Nanobody substitutions against secondary thiamine-phosphate synthase enzyme

Covering a polar group on a protein costs it the water it was bonded to, while covering a nonpolar group pays only if the shapes fit. A nanobody faces both problems on the secondary thiamine-phosphate synthase enzyme from Actinomycetota, where the site mixes charged and nonpolar side chains across strands, loops and helices. All structures and binding effects described here are computed by a prediction model, not measured in a laboratory.

Target sequence: MRSVTTTVEVAAPQRYDYLDLTEELQRAIKDSGVTDGAAIVFCAHTTCALLINEWEDGAMRDFRSRMQHLVPEDVYYAHDDLDRRTQNLEESHERRNGHSHVKAMLLSASSHAIPVIAGEPAFGRWQRLILFEMDEPKERQVLFQVFGE

Starting nanobody: QVQLVESGGGVVQPGRSLRLSCAASGSLSSNYVMGWYRQAPGKQRELVASITFILDSTNYADSVKGRFTISRDNSKNTMYLQMNSLKPEDTAVYYCYAESRVRVKNPDSSNNEYWGQGTQVTVSS

Predicted complex (target, then binder):
């Protein structure tokens, strides 16, 4: 039984942009020596999401557009109301990002468990591991924990 | 291995236009950002414009917004910079640039960036 954790640091260029982490996951599995088991992928942030879906321009443009429509930026969010908010202010944030927290909660996409079969992630033909940035470009930490035989 | 080759530089009068091209030999993954940097004599290299491979999202330096346009032709693996309304302060060596936005924390960082050799743009009367 092995358990190996790899950290990937990434930065999407702009809000609502995507990064394809599939090759990085495949490499982490190979480097772990695990042939049969599972990989946990985890985004250690509150305002980005890990998605498993098709890497296709139309689908990704639609998703970005629909998320912006469903959770608009230009409405009131208590998280952004510095006149009333008292918690977690040590890092002082000039930017309004309440929408990104709501989007992240709706997606509930901090983590996935992916079967490892014959040394590969058990993705379907069109599935890719995608990081989606909903706040501002900055360094994001994504963990791959691979365990099994 | 990727190589970037610029073309299209030259000498032009103020108010005129130039179009720079950057052809990539080899494959860049979808996680790359490509762009143009410029360096005037005695100054630091600065970002001019950048573009992503997914959805072609663009970013521009304030000094060139509204005058320069970056674009890509995916079928030709080529990036372009259309430079309109050129000013003397745009005089510089322009470098094509590509950078991966994904870094593995564990050992052996691969080379994450590629640079062209540069092409001179001179705006003078």
């Amino acid at each position: 039984m092995r358990s190996v954790t790899t950290t990937v640091e990434v930065a999407a260029p702009q809000r609502y942009d995507y990064l394809d982490l599939t090759e990085e996951l495949q490499r982490a599995i190979k480097d772990s020596g695990v042939t049969d088991g599972a990989a946990i992928v985890f985004c250690a942030h509150t305002t980005c999401a890990l998605l498993i879906n098709e890497w296709e321009d139309g689908a990704m443009r639609d998703f970005r557009s629909r998320m912006q429509h469903l959770v608009p930026e230009d409405v009131y969010y208590a998280h952004d109301d510095l006149d009333r908010r008292t918690q977690n202010l040590e890092e002082s944030h000039e930017r309004r990002n309440g929408h990104s927290h709501v989007k992240a909660m709706l997606l509930s996409a901090s983590s996935h468990a992916i079967p490892v079969i014959a040394g590969e992630p058990a993705f379907g033909r069109w599935q890719r591991l995608i990081l989606f940035e909903m706040d501002e470009p900055k360094e994001r930490q994504v963990l791959f924990q691979v365990f099994g035989e | 291995q990727v190589q970037l080759v610029e073309s299209g530089g030259g000498v032009v009068q103020p108010g005129r236009s130039l179009r720079l091209s950057c052809a990539a030999s080899g494959s860049l993954s979808s996680n790359y950002v490509m762009g143009w940097y410029r360096q005037a004599p005695g100054k630091q290299r600065e970002l001019v414009a950048s573009i992503t491979f997914i959805l072609d999202s663009t970013n521009y330096a304030d000094s060139v917004k509204g005058r320069f346009t970056i674009s890509r032709d995916n079928s030709k693996n080529t990036m372009y910079l259309q430079m309109n309304s050129l000013k003397p302060e745009d005089t510089a060596v322009y470098y094509c640039y590509a950078e991966s936005r994904v870094r593995v924390k564990n050992p052996d960082s691969s080379n994450n960036e590629y640079w062209g050799q540069g092409t001179q743009v001179t705006v003078s009367s």

Residues are numbered sequentially along each chain, not by an antibody scheme. Every substitution is in the binder, whose recognition loops are CDR1, CDR2 and CDR3. Each variant is made from and compared with the working design, the best so far, which is initially the starting nanobody.

Variant 1. S30I with V102L: keep or toss, for binding? Prediction: toss; binding worsens greatly. Originally, Ser30 in CDR1 rests against target Trp55, and Val102 in CDR3 sits among target Val10, Leu19, Leu21 and Glu24. The variant cannot be placed reliably on the target, so its contacts are unknown. Both new side chains are larger and may crowd the interface, but neither can be blamed individually.

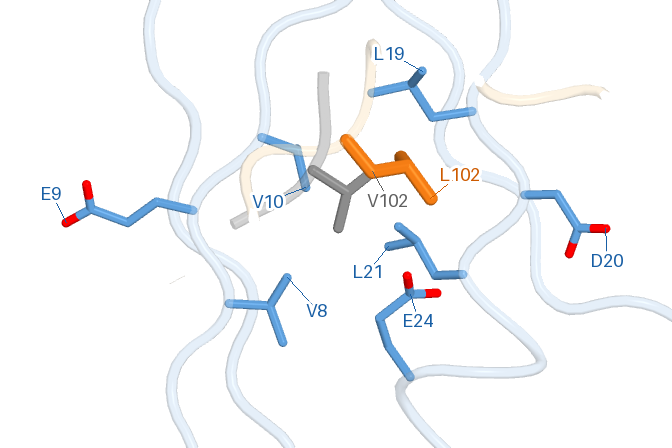
V102L laid onto the earlier design's pose near target Val10, Leu19, Leu21 and Glu24, with the old side chain gray, the new one orange and target residues blue. Dashes in these pictures mark polar contacts in a single prediction; the text goes by what most predictions agree on, which may be fewer bonds.

Variant 2. Does I54A compromise recognition of the target? Prediction: no, recognition improves. Ile54 in CDR2 contacts target Trp55 and Met60, whereas alanine keeps only Trp55. A lost contact does not itself explain a gain, but the smaller side chain may let the loop settle more comfortably. I54A enters the working design.

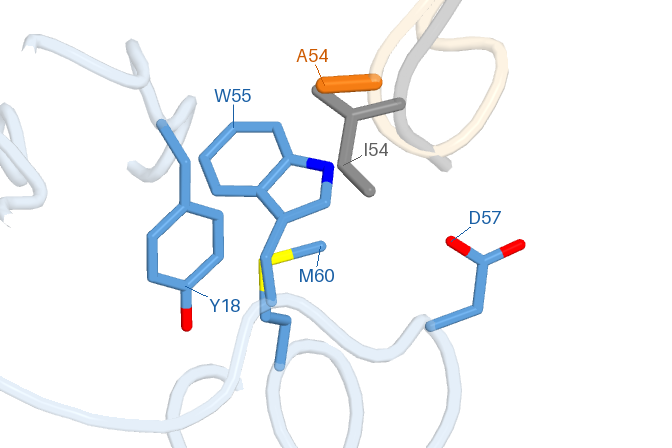
I54A beside target Trp55 and Met60.

Variant 3. Could T58L boost affinity for the target? Prediction: no, binding likely stays about level. This CDR2 position hydrogen-bonds to target Gln14 through its backbone, which leucine does just as threonine did. Thr58 stays.

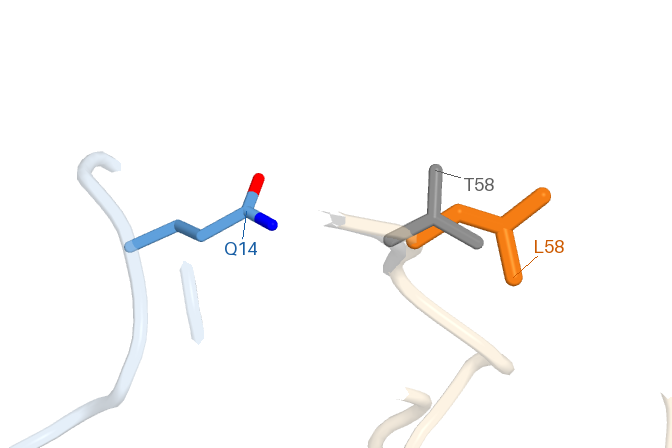
T58L beside target Gln14.

Variant 4. Would the S57R and P107W variant bind more weakly than the working design, or more strongly? Prediction: more strongly, most likely. In CDR2, serine's hydrogen bond to target Asp17 becomes a salt bridge, and Arg57 also bonds to the target's Arg15 backbone, although it approaches the like charge of target Arg64. In CDR3, Pro107 had no lasting contact, whereas tryptophan lays its broad ring against Glu24 and Arg27 on a target helix.

Elsewhere, binder Arg101 gains a salt bridge to target Asp17 but loses a hydrogen bond to target Ala11, and binder Val104 reaches target Glu24. Binder Thr52 and Thr58 let go of target Pro13 and Gln14. Either substitution could drive the gain, and both are carried forward.

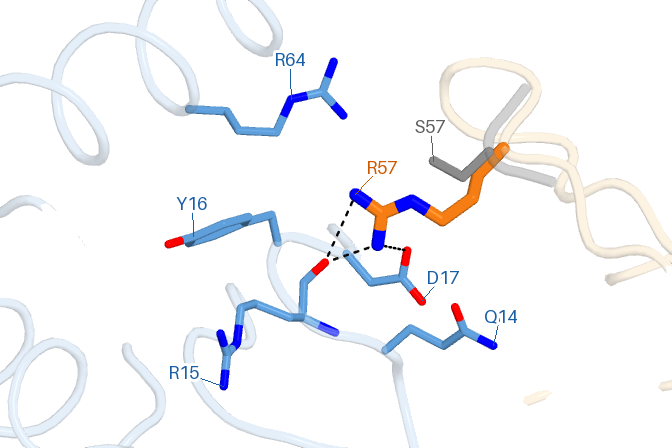
S57R among target Arg15, Asp17 and Arg64.

Variant 5. Rate R101P with S109P: helps, hurts or neutral? Prediction: it helps binding. In CDR3, Pro101 gives up arginine's salt bridge to target Asp17 but preserves the backbone pairing with target Ala11 and the contact with target Leu19. Position 109 stays off the target. Binder Val33 and Thr52 regain target Pro13, and binder Arg57 adds a bond to the target's Tyr16 backbone. Proline restricts backbone motion, so either substitution may help hold CDR3 in its binding shape. Both join the working design.

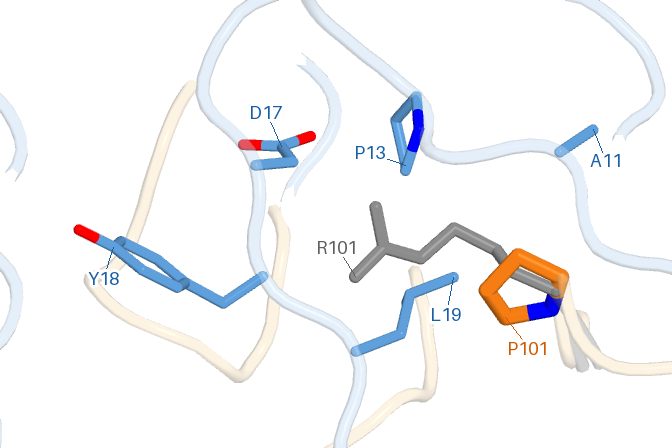
R101P near target Ala11, Asp17 and Leu19.

Variant 6. E99S with E113D: keep or toss? Prediction: either; binding is essentially unaffected. Neither CDR3 position engages the target before or after, which plausibly explains why removing one charge and shortening another side chain matters little. Neither is adopted.

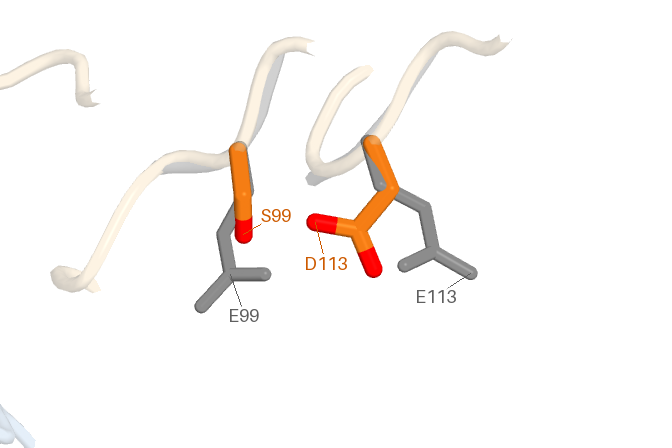
E99S and E113D, with no target residue close enough to draw.

Variant 7. Do E99S and N112Y together compromise recognition? Prediction: yes, recognition suffers. Neither position holds the target in either form, yet CDR3 contacts shift. Binder Val102 loses target Leu21 and Glu24, and binder Val104 loses target Val8, while binder Lys105 and Asn106 gain hydrogen bonds to target Glu139. The damage seems indirect, perhaps through loop shape. The pair is dropped.

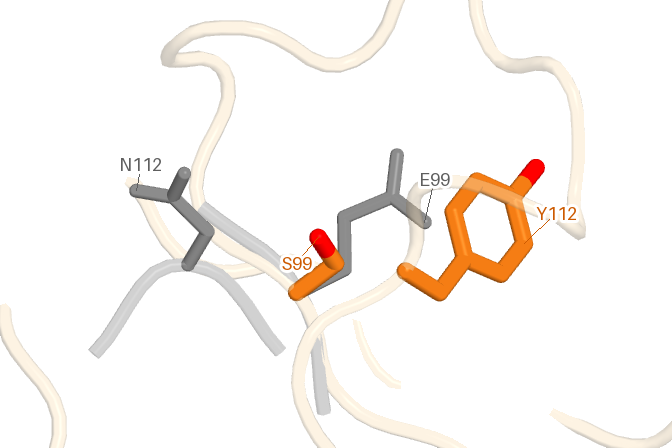
E99S and N112Y, with no target residue near enough to show.

Variant 8. Could R103K with W107Y boost affinity? Prediction: no, it likely reduces binding. In CDR3, Lys103 preserves arginine's backbone pairing with target Glu9, but Tyr107 does not maintain tryptophan's hold on target Glu24 and Arg27. Binder Val104 loses target Val8, though binder Val102 picks up target Leu19. The smaller ring is a plausible cause, but the lysine may contribute. Both are discarded.

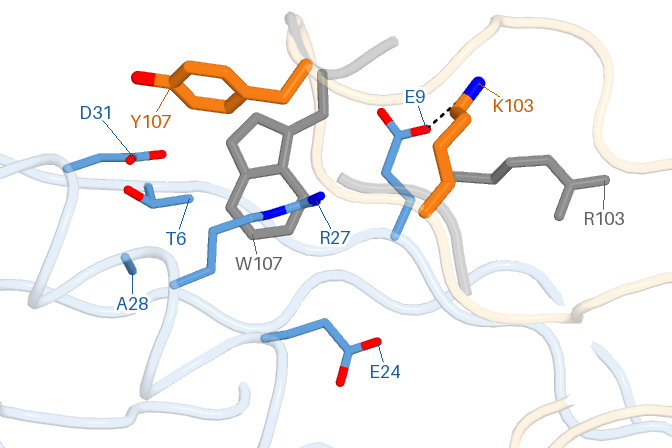
R103K and W107Y near target Glu9, Glu24 and Arg27.

Variant 9. Would the S29N variant bind more weakly or more strongly? Prediction: probably neither; the two are roughly equal. Ser29 in CDR1 makes no persistent contact, and asparagine only grazes target Glu23. Binder Val102 also reaches target Leu19, without evident benefit. Ser29 remains.

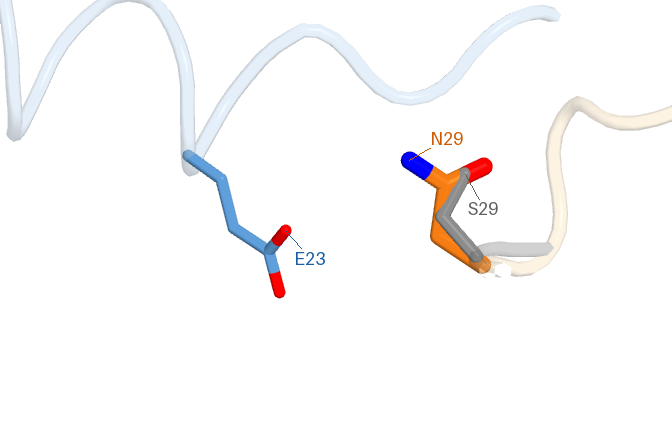
S29N near target Glu23.

Variant 10. Rate L55Y with R57K: helps, hurts or neutral? Prediction: it hurts binding badly. Binder Leu55 in CDR2 nestles among target Tyr18, Asp57, Met60 and Arg61, bonding to Arg61 through its backbone; tyrosine holds none of these here. Binder Lys57 keeps the salt bridge to target Asp17 but lacks arginine's bonds to the target's Arg15 and Tyr16 backbone. Binder Ala54 also leaves target Trp55. Either substitution could be loosening CDR2, and neither is kept.

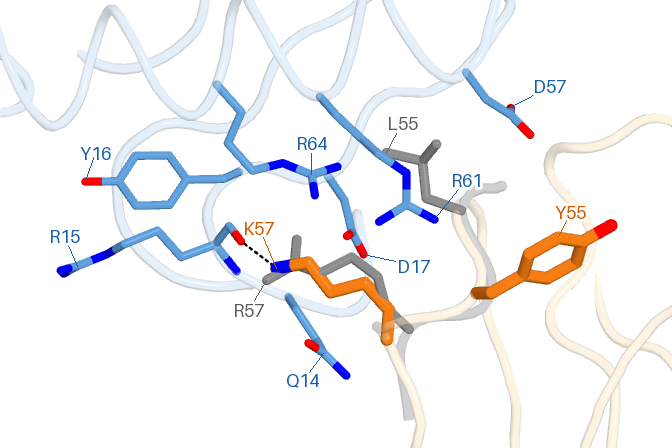
L55Y and R57K near target Arg15, Tyr16, Asp17, Asp57 and Arg61.

Variant 11. F53L: keep or toss? Prediction: either; binding hardly changes. Although it lies in CDR2, position 53 engages the target with neither side chain. A new hydrogen bond from binder Ser30 to target Trp55 brings no clear advantage, so Phe53 stays.

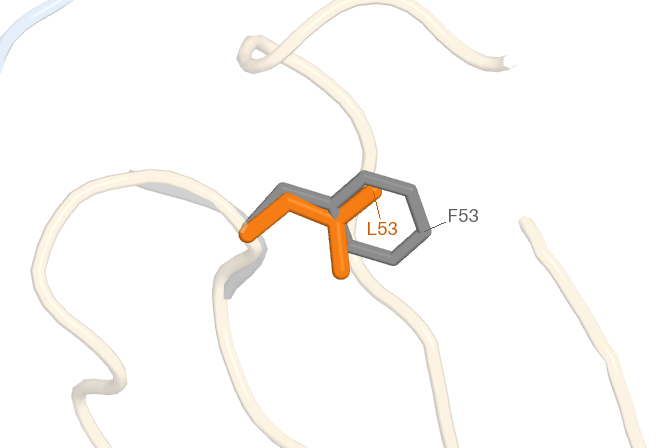
F53L, with no target residue close enough to draw.

Variant 12. Do S29N and N112Y together compromise recognition? Prediction: no, recognition is about the same. Binder Asn29 again brushes target Glu23, binder Val102 reaches target Leu19, and Tyr112 stays clear of the target. Since E99S and N112Y have each now been tolerated in other company, the loss in variant 7 may depend on their combination. The working design is unchanged.

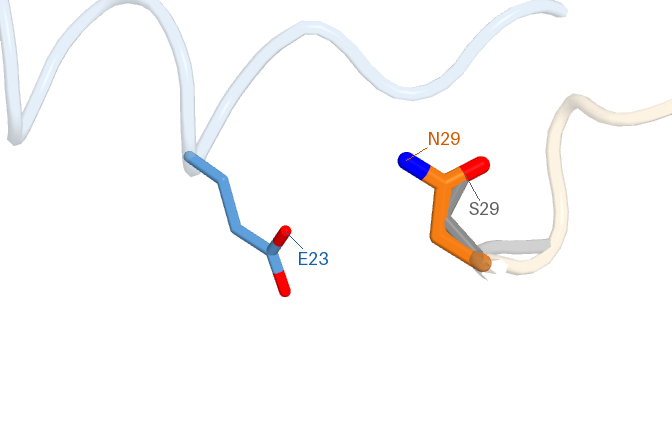
S29N in this variant, beside target Glu23.

Variant 13. Could V102A boost affinity? Prediction: no, it likely reduces binding sharply. Valine fits against target Val10, Leu21 and Glu24, which alanine only skims. Binder Val104 loses target Glu24, binder Lys105 loses its backbone pairing with target Thr7, and even binder Leu55 loses its bond to target Arg61. Valine's branched nonpolar side chain appears to seat CDR3, and it is retained.

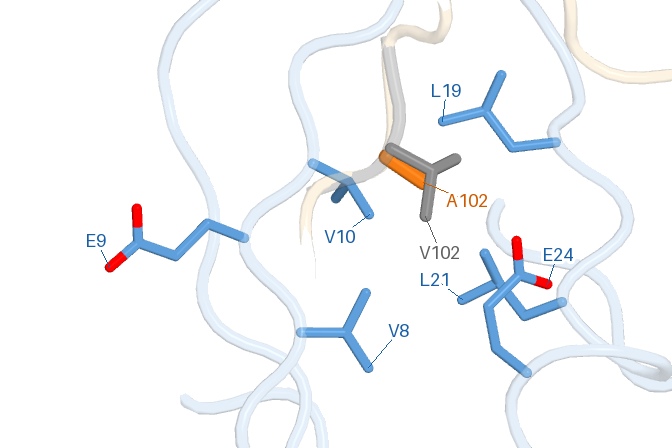
V102A among target Val10, Leu21 and Glu24.

Variant 14. Would the N31A variant bind more weakly or more strongly? Prediction: much more weakly, most likely. Asn31 in CDR1 lies against target Leu19 and Asp20 and hydrogen-bonds to the Asp20 backbone. Alanine, shorter and without the amide, keeps none of this. Binder Ser30 and Val104 also lose target Trp55 and Glu24, respectively. Asn31 stays.

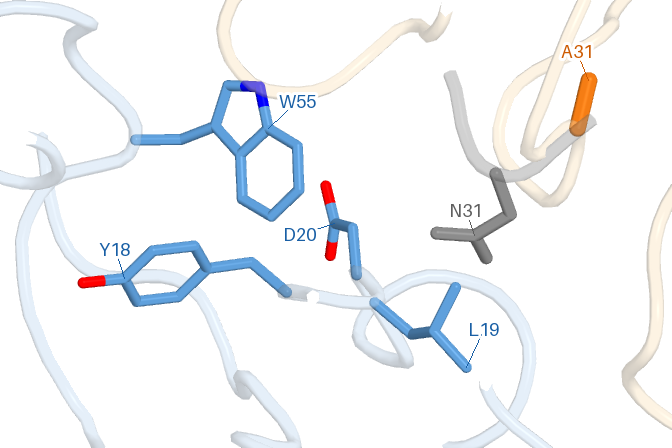
N31A near target Leu19, Asp20 and Trp55.

Variant 15. Rate R103K with W107E: helps, hurts or neutral? Prediction: it hurts binding. Lys103 keeps the backbone pairing with target Glu9, while Glu107 forfeits tryptophan's contacts with target Glu24 and Arg27. As in variant 8, binder Val104 loses target Val8 and binder Val102 gains target Leu19. Both losses suggest that the large ring matters, but both variants also carry R103K. The pair is rejected.

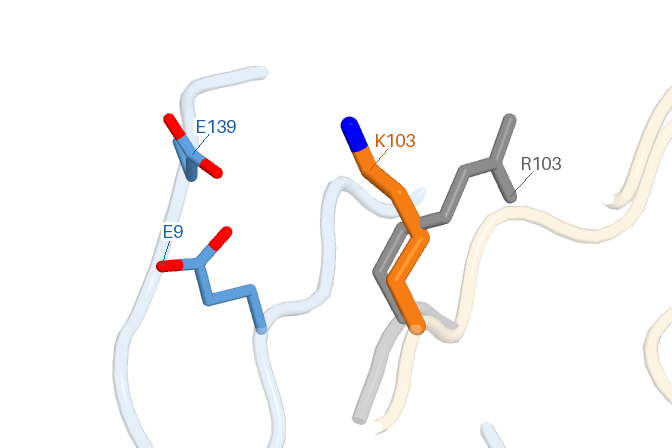
R103K near target Glu9 and Glu139.

Variant 16. L55T: keep or toss? Prediction: toss; binding worsens greatly. Leucine's contacts with target Tyr18, Asp57, Met60 and Arg61 give way to a faint touch on target Asp17, and binder Arg57 no longer lies snugly against that aspartate. Threonine is probably too short and polar for this spot.

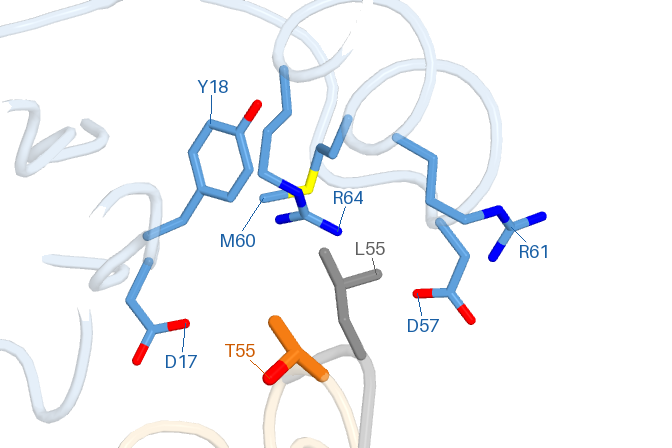
L55T near target Asp17, Tyr18, Met60 and Arg61.

Variant 17. Does L55Y alone compromise recognition? Prediction: yes, severely. Tyrosine contacts target Tyr18, Trp55, Asp57 and Met60, but loses leucine's contact and backbone bond with target Arg61. Binder Arg57 again loses its close fit against target Asp17. The bulky ring seems to reposition CDR2, and it could account for the loss in variant 10 even without R57K. Leu55 stays.

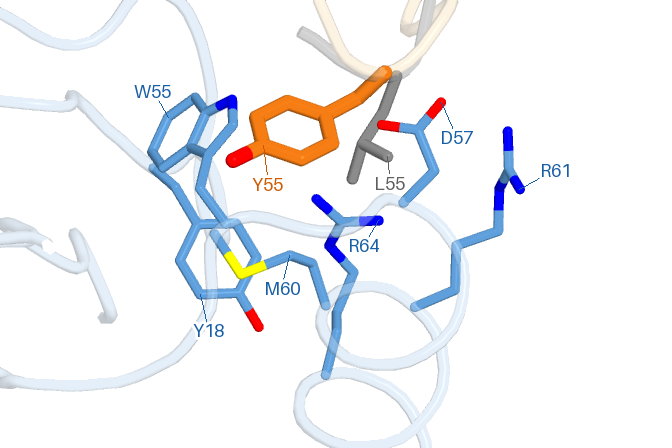
L55Y among target Tyr18, Trp55, Asp57, Met60 and Arg61.

Variant 18. Could L55V with W107E boost affinity? Prediction: no, it likely reduces binding sharply. Binder Val55 contacts target Met60 and Arg61 and makes backbone bonds to target Asp57 and Arg61, but lacks leucine's reach to target Tyr18. Glu107 trades tryptophan's broad contact for a salt bridge to target Arg27. Binder Thr52, Arg57 and Val104 lose their close fit against target Pro13, Asp17 and Val8, respectively. The new polar bonds apparently cannot repay the lost packing, though the blame cannot be divided. Neither substitution is kept.

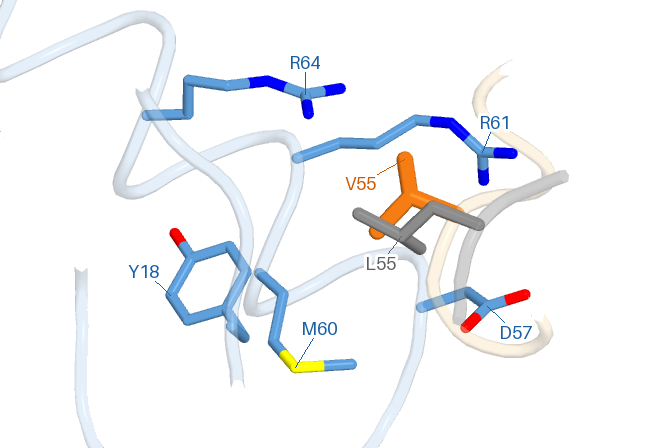
L55V among target Tyr18, Asp57, Met60 and Arg61.

The best design overall is variant 5, carrying I54A, S57R, R101P, P107W and S109P. It has a confidently modelled interface and is predicted to bind far better than the starting nanobody.

Final nanobody: QVQLVESGGGVVQPGRSLRLSCAASGSLSSNYVMGWYRQAPGKQRELVASITFALDRTNYADSVKGRFTISRDNSKNTMYLQMNSLKPEDTAVYYCYAESPVRVKNWDPSNNEYWGQGTQVTVSS

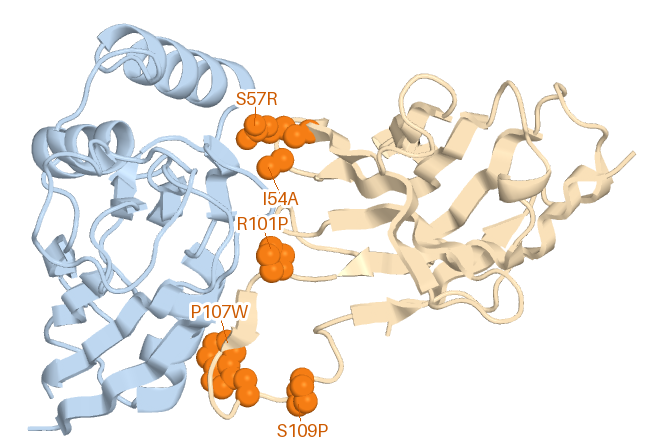
The final complex, with the target pale blue, the binder pale orange and side chains that differ from the start as orange spheres.

For this target, the predictions most clearly favor three binder residues: the amide of Asn31 at the target's Asp20 backbone, the mid-sized nonpolar Leu55 against target Tyr18, Met60 and Arg61, and the branched Val102 against target Val10 and Leu21. They also favor a small side chain at binder position 54. Around these, the CDR3 backbone at positions 101, 103 and 105 pairs with target Ala11, Glu9 and Thr7.

With less certainty, because the substitutions came in pairs, the predictions favor arginine at binder position 57 for target Asp17 and the nearby backbone, tryptophan at 107 over the target helix, and prolines at 101 and 109. They argue against trimming Asn31 or Val102, replacing Leu55 with a shorter or aromatic residue, enlarging positions 30 and 102 together, or combining E99S with N112Y. The substitutions tried at 29, 53 and 58 offer no clear predicted gain.